Researcher: The target is Immunity protein 8 from Paenibacillaceae, with this sequence: MLIHKKEDYILIKPSLKFLGVAFPPDSDDDFWVVLSAEIGEEGSKGVDVFYFNLTTPKRLMYVLQNQKAVFKRGLIIVDKYDYETAKKIIQDIILECKGETWHEVRSNIMKYCMSEYGD

The starting minibinder is: RKTIIFKAKDEDGDNVLVGLNQDLDTKIIRAYIAKVDGDSTKPKDHSEFNLGYEDLVEAIDADAETVEFDEENIKAFLEKNGLTEVTFISVKN

Modelled complex:
């Protein structure tokens, strides 16, 4: 009788199922918007919701006129508004967030952003 | 991606903006709701309140085959889901 050791783990791969932009900016280079990322297991339909922030140096300089610093998980700084660029950036970030369970994957994703529950 | 924006009041009477995104491939519609100050037609600027996106953002799936993605049908959909004083603001894309 062979005793099988757990030598191979099947890692769950996160996949970006949908990227929502609730309120697209009016200006290409002066904005701060929330991105709603629906992320779930590759090959499955279920998702959890995560929030990223997209901003530009011009808007960030405005914010810094009133604050000493900005510190925020999921802050992405771009030179201009481009939905496809933002989508690709988030896809690349979550590629690093594999895990043995969805809970582990979710915990890894939350190192980069906030969940809808504020964790 | 196509976005339609409305202003409305939620079930508590608070002023909200509703952004509806349609995925052009699947036709699935997502609705996002954010509270706004007074008569604003934009969500709160993050720098004004440190709260800019504390407002609830909620996705509502809709069957694209049963809901036309246009101003009148979306307005009726939002009213059916408890929003009042629903006013069209803009369309992007």
């Amino acid at each position: 009788m062979l005793i099988h050791k757990k030598e191979d783990y099947i890692l769950i791969k996160p996949s970006l199922k949908f990227l929502g932009v609730a309120f697209p900016p009016d200006s290409d280079d002066d904005f701060w918007v929330v991105l709603s990322a629906e992320i779930g297991e590759e090959g499955s339909k279920g998702v959890d919701v995560f929030y990223f922030n997209l901003t530009t140096p011009k808007r960030l300089m405005y914010v810094l006129q009133n604050q000493k610093a900005v510190f925020k998980r999921g802050l992405i700084i771009v030179d201009k508004y481009d939905y496809e660029t933002a989508k690709k950036i988030i896809q690349d970030i979550i590629l690093e967030c594999k895990g043995e369970t969805w809970h582990e994957v979710r915990s890894n994703i939350m190192k980069y952003c906030m969940s809808e529950y504020g964790d | 991606r196509k976005t339609i924006i409305f202003k409305a009041k939620d079930e508590d009477g608070d002023n909200v903006l509703v952004g509806l995104n349609q995925d052009l491939d699947t036709k699935i519609i997502r609705a996002y709701i954010a509270k706004v100050d007074g008569d604003s037609t934009k969500p709160k600027d993050h720098s004004e309140f440190n709260l800019g996106y504390e407002d609830l953002v909620e996705a509502i799936d809709a069957d694209a085959e049963t809901v036309e993605f246009d101003e009148e049908n979306i307005k009726a959909f939002l009213e059916k889901n408890g929003l009042t004083e629903v006013t069209f603001i803009s369309v992007k894309n």

Modeller: All structures and binding outcomes here are computed predictions, so experimental measurements might differ.

Researcher: With the Y32L variant, does the binder become less sticky toward the target?

Modeller: Yes, it is predicted to be less sticky. Binder Y32, on strand 3, rests against target G20, A22 and S36, and with leucine the binder has no reliable placement. A broad ring probably covers these small residues better.

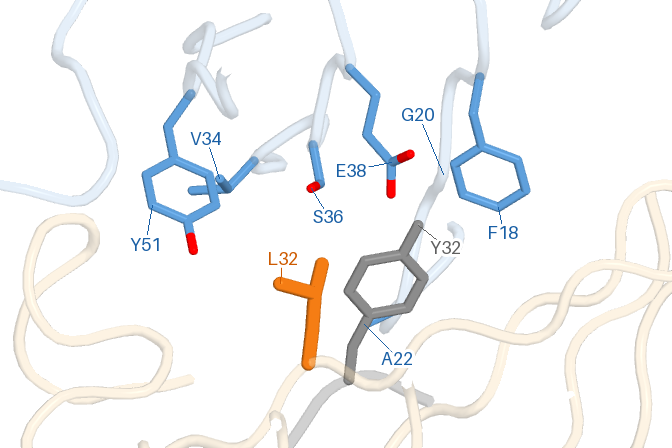
Y32L near target G20, A22 and S36, with the old side chain gray, the new one orange and target residues blue. In every panel, a dashed line is a polar contact in that particular model; the description keeps to bonds found in a majority of the models.

Researcher: How would you describe the impact of Y32N with Y53M on binding?

Modeller: Negative, the predictions suggest. The binder gives up both the Y32 ring and the loop tyrosine lying against target V34, and its position becomes uncertain. Neither mutation's share can be separated out.

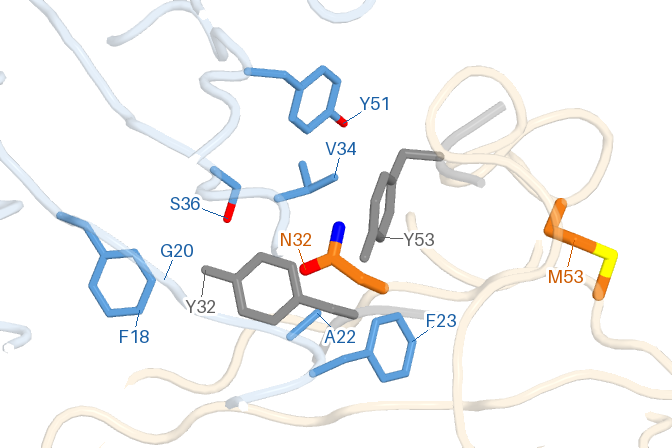
Y32N and Y53M near target G20, A22, V34 and S36.

Researcher: Would the binder bind better or worse after R30M and K92T?

Modeller: Worse, as modelled, with no dependable bound arrangement. Binder R30, on strand 3, touches target F18 and forms a salt bridge with E38. Binder K92, on strand 4, touches target P24, hydrogen-bonds to the P25 backbone and pairs with D26. Neutral replacements cannot keep those charge pairs, which may explain the loss.

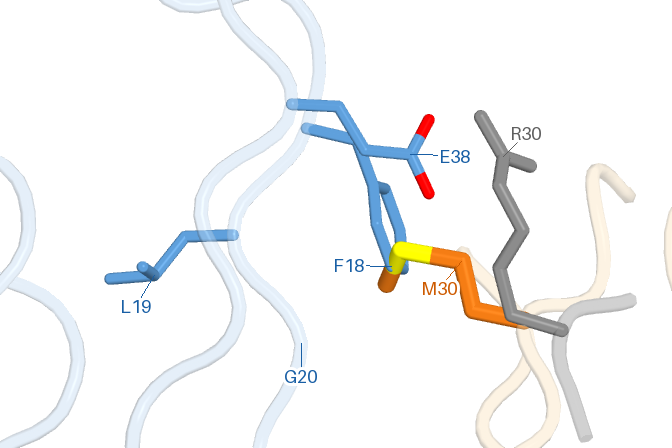
R30M laid onto the earlier design's pose, near target F18 and E38.

Researcher: Predict the consequence of R30V and Y53W for target engagement.

Modeller: Much weaker engagement is expected, and no clear pose emerges. Valine lacks arginine's reach and charge for target E38, while tryptophan may crowd target V34.

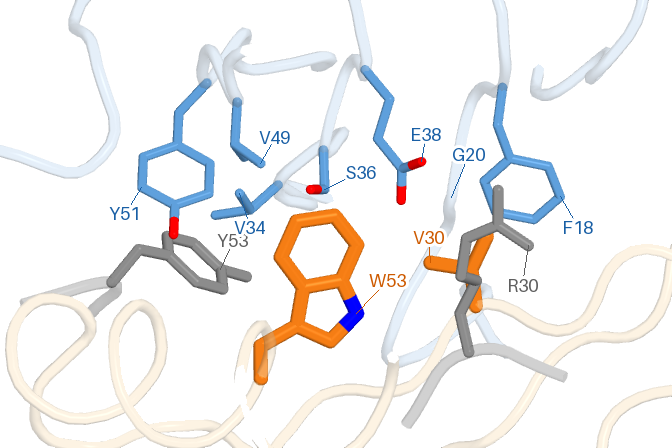
R30V and Y53W laid onto the earlier design's pose, near target F18, V34 and E38.

Researcher: Does R30L alone make the binder less sticky?

Modeller: Yes, less sticky in the prediction, and its placement is unresolved. Leucine could offer target F18 a nonpolar surface but cannot pair with target E38, so hydrophobicity alone seems insufficient. The starting design remains the current lead.

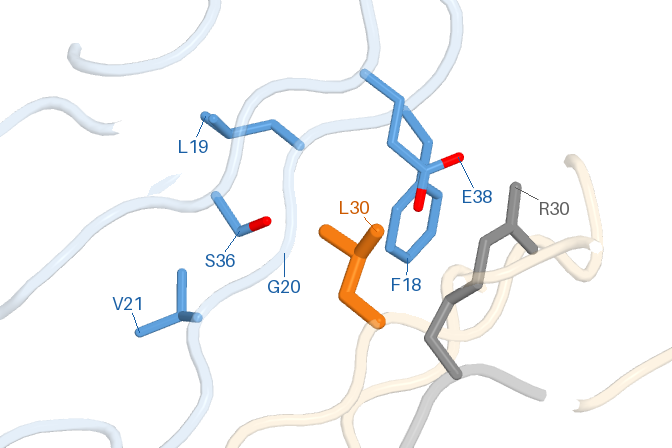
R30L laid onto the earlier design's pose, near target F18 and E38.

Researcher: What impact do V16L and F49I have on binding?

Modeller: A positive one, by prediction, and this variant becomes the current lead. Binder F49, in a loop, has no lasting target contact, whereas I49 settles against target A22, F23 and V34. Binder position 16, on strand 2, makes no stable contact either way. The new nonpolar packing is a plausible cause, but V16L may contribute.

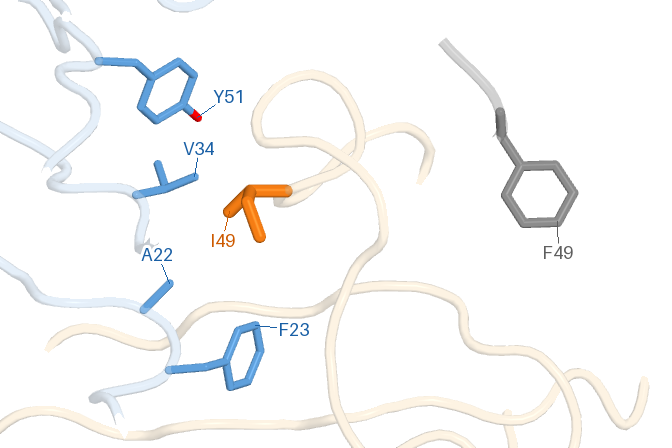
F49I near target A22, F23 and V34, with the old binder laid onto the new pose.

Researcher: Is binding better or worse after R1L and D23F?

Modeller: Neither, it is predicted to be similar, so the current lead stays. At binder loop position 1, leucine still touches target V21 and Y83 but loses arginine's hydrogen bond to Y81. On strand 2, phenylalanine extends aspartate's contact with target F18 to L19 and G20, while binder R30 loses touch with F18. Gains and losses may cancel.

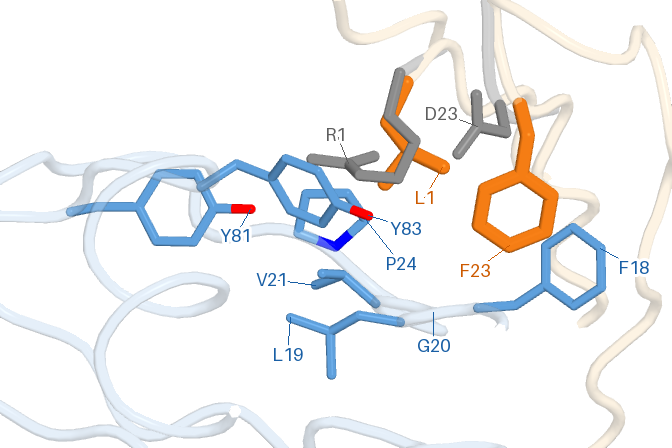
R1L and D23F near target F18, L19, V21 and Y83.

Researcher: What do you predict for engagement with I5Q and N21Q?

Modeller: Weaker engagement is expected. Binder position 5, on strand 1, only grazes the target either way. On strand 2, Q21 keeps asparagine's contact with target F18 and hydrogen bond to the V21 backbone, and also reaches G20. However, binder I49 loses target A22. These small shifts do not clearly explain the decline.

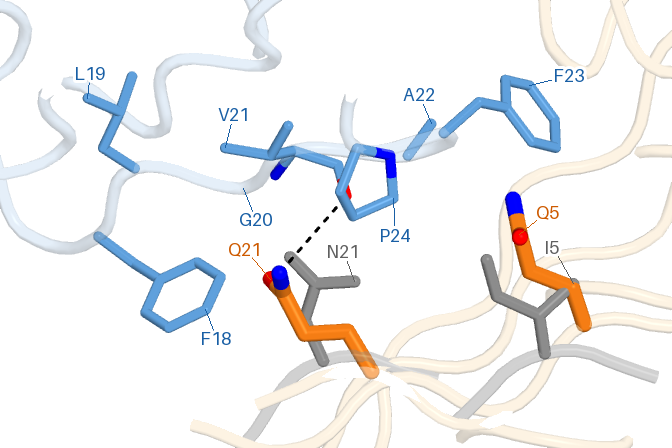
I5Q and N21Q near target F18, V21, F23 and P24.

Researcher: With R30Y and K42Y, is the binder less sticky?

Modeller: Yes, far less sticky as computed, with no trustworthy pose. Binder R30 and loop residue K42 pair with target E38 and D26, respectively. Uncharged tyrosines are probably poor partners for these acids.

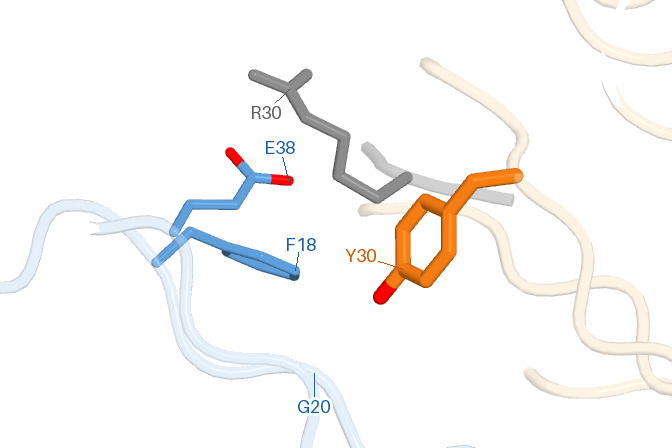
R30Y near target F18, G20 and E38.

Researcher: How would you describe the impact of D23F with R30K?

Modeller: Negative, according to the prediction. Both positions still touch target F18, and lysine keeps the salt bridge to target E38, but binder Y32 loses target G20. Arginine's shape may matter beyond its charge, though the accompanying D23F leaves that unsettled.

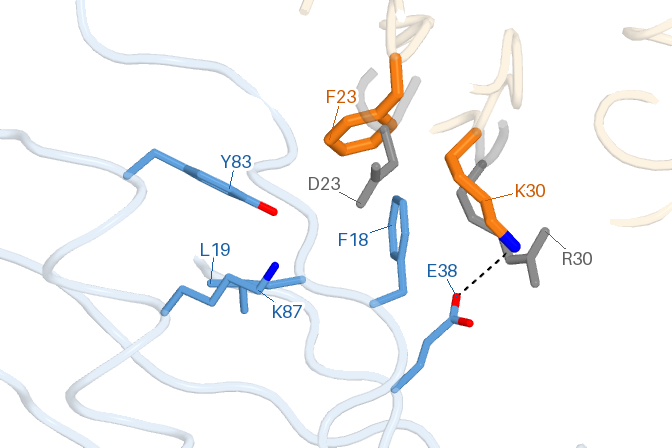
D23F and R30K near target F18 and E38.

Researcher: Would it bind better or worse after L17V and K42H?

Modeller: Neither, modelled binding is similar, and these mutations are not kept. Binder position 17, on strand 2, touches target F23 with either side chain. Histidine trades the salt bridge with target D26 for contact with F23 and hydrogen bonds to the F23 and P24 backbone. Binder K92 also gains a hydrogen bond to the target P25 backbone. Together these may compensate.

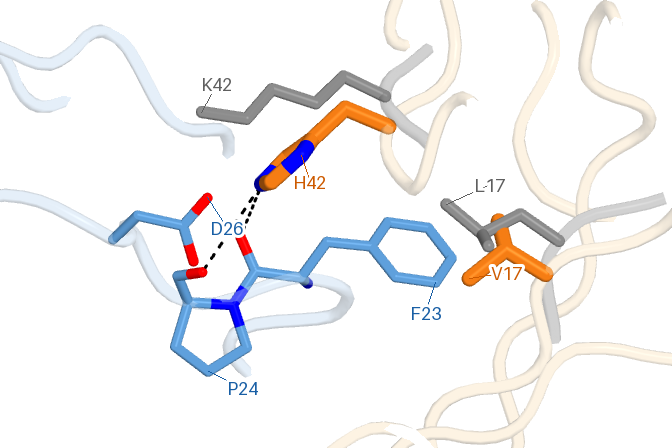
L17V and K42H near target F23, P24 and D26.

Researcher: Predict the consequence of R1M and P43V for engagement.

Modeller: Stronger engagement is expected, making this the current lead. Binder M1 keeps contact with target Y83 but drops V21 and Y81, and loop residue V43 meets target F23 as proline does. The gains appear elsewhere: binder D23 forms a salt bridge with target K87, while binder N21 and K92 add hydrogen bonds to the target backbone at A22 and P25, respectively. The interface may settle more favorably, though neither mutation can take sole credit.

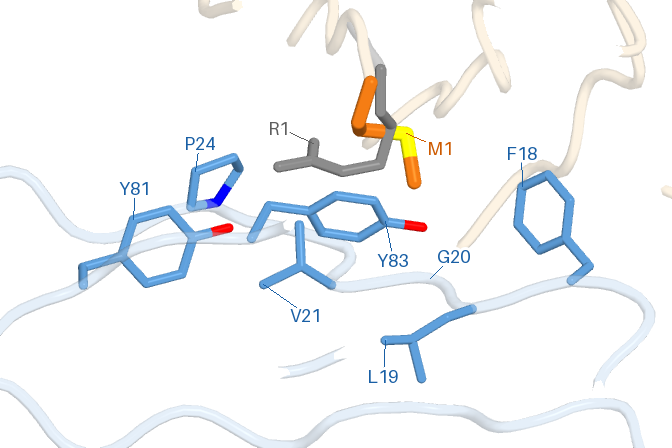
R1M near target V21, Y81 and Y83.

Researcher: Do D23V and I49Y make the binder less sticky?

Modeller: Yes, it is predicted to be much less sticky. Tyrosine touches target A22, F23 and V34, where the current lead's I49 touches only F23. Valine keeps target F18 but cannot pair with K87. Binder N21 also loses its hydrogen bond to target A22, and binder K42 its salt bridge to target D26. The wider packing apparently cannot repay these polar losses.

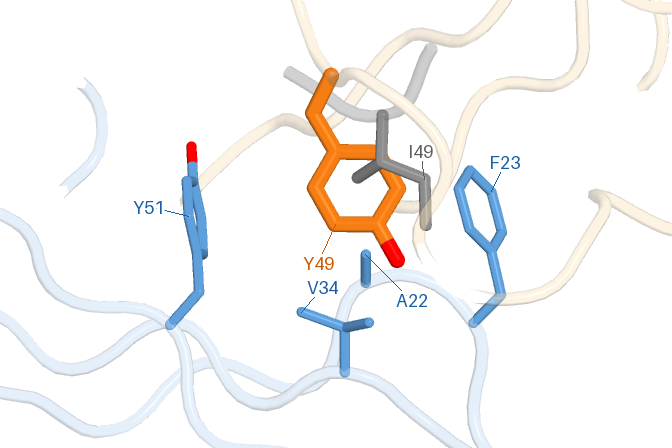
I49Y near target A22, F23 and V34.

Researcher: What is the impact of I5W and D23W on binding?

Modeller: Strongly negative, as modelled, with no settled placement. In the current lead, binder I5 lies against target F23, and binder D23 meets target F18 and K87. The tryptophans remove the charge pair and may be too bulky.

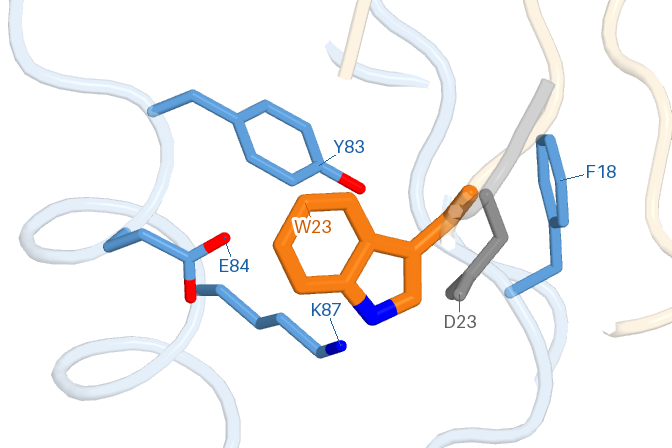
D23W laid onto the earlier design's pose, near target F18 and K87.

Researcher: Would the binder bind better or worse after F77V?

Modeller: Better, by prediction, so this becomes the current lead. Binder position 77, on helix 2, has no persistent target contact before or after, so the contacts do not explain the gain. An effect on the binder's own packing is possible.

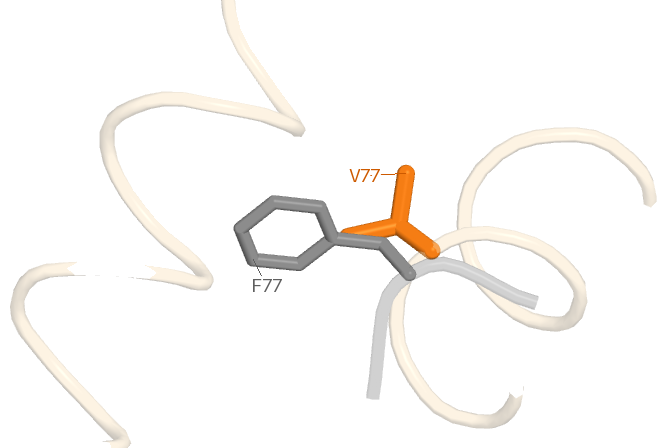
F77V, with no target residue close enough to be drawn.

Researcher: What do you predict for engagement with V18I and N21K?

Modeller: Much weaker engagement is expected. Binder position 18, on strand 2, only brushes target F23 either way. Lysine keeps the hydrogen bonds to the target V21 and A22 backbone but shifts its packing from F18 to those residues. Binder M1, D25 and T26 gain polar contacts, while binder T3, I5 and R30 lose packing against target P24, F23 and E38, respectively. That suggests a disturbed fit, which either mutation could cause.

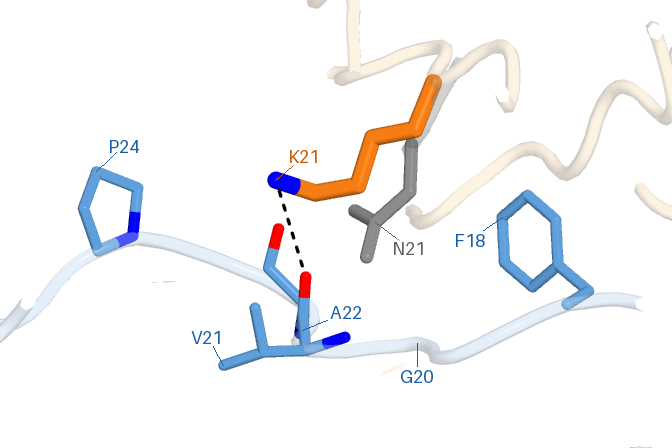
N21K near target F18, V21 and A22.

Researcher: With R30W and K92R, does the binder become less sticky?

Modeller: Yes, far less in the prediction, and its bound position is unclear. Tryptophan cannot form the salt bridge to target E38. Arginine keeps a charge for target D26 but may fit the P24 and P25 backbone less well than lysine.

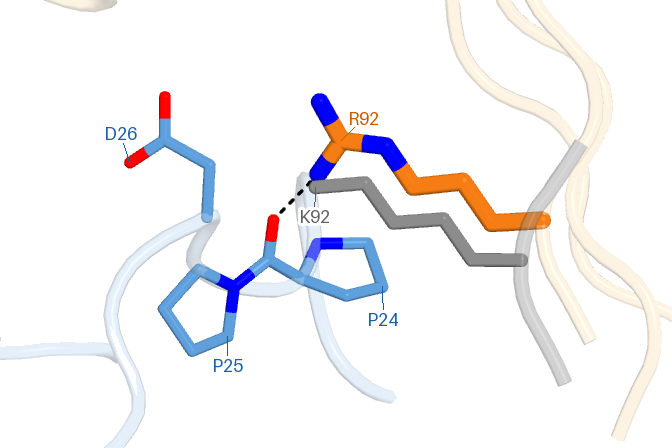
K92R near target P24, P25 and D26.

Researcher: How would you describe the impact of I5F?

Modeller: Negative, as computed. The ring reaches target P24 as well as F23, and binder M1 and H46 gain packing. However, binder N21 and K92 lose their hydrogen bonds to target A22 and P25, and binder K42 approaches the similarly charged target R59. The extra bulk probably nudges the interface out of alignment.

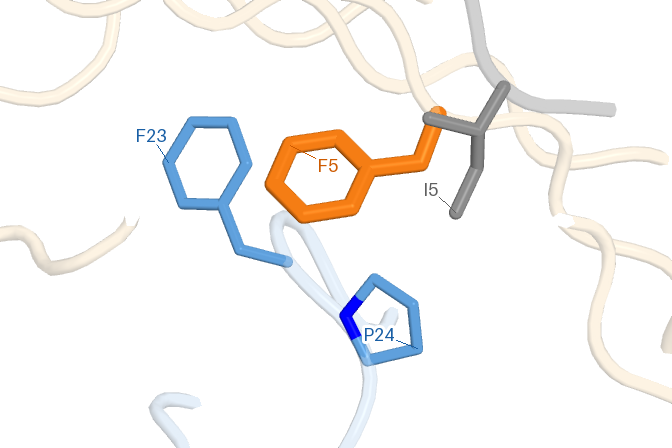
I5F near target F23 and P24.

Researcher: Which design ranks best overall?

Modeller: The one carrying R1M, V16L, P43V, F49I and F77V. It is predicted to bind far better than the start, with a confidently modelled interface. Its sequence is: MKTIIFKAKDEDGDNLLVGLNQDLDTKIIRAYIAKVDGDSTKVKDHSEINLGYEDLVEAIDADAETVEFDEENIKAVLEKNGLTEVTFISVKN

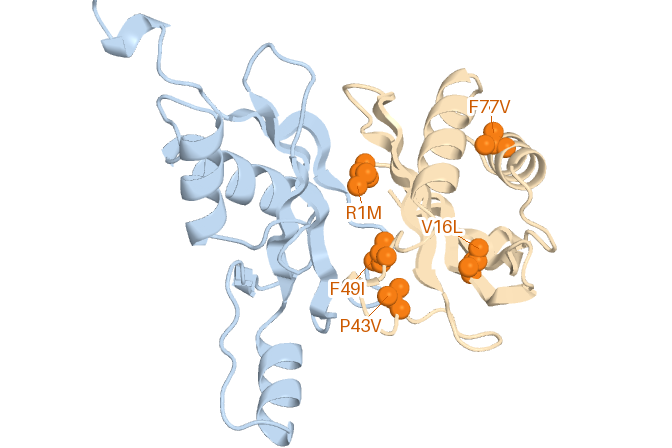
The whole final complex, with the target pale blue, the binder pale orange and side chains that differ from the start as orange spheres.

Researcher: What does this target want from a binder?

Modeller: The predictions favor compact nonpolar side chains around target F23, supplied by binder I5, L17, A34, V43 and I49. They also favor the binder's Y32 ring over target G20 and A22, while in the best design binder M1 rests against target V21 and Y83.

Around that packing, they favor matched charges: binder R30 with target E38, binder D23 with target K87, and binder K42 and K92 with target D26, although histidine appears tolerable at 42. Binder N21 and K92 hydrogen-bond to the target backbone, and binder N21, D23, I28 and R30 surround target F18.

Single mutations argue against leucine at binder positions 30 and 32 and phenylalanine at 5. Paired mutations suggest, less firmly, avoiding other replacements of R30, longer side chains at 21, and extra packing that costs salt bridges or backbone hydrogen bonds.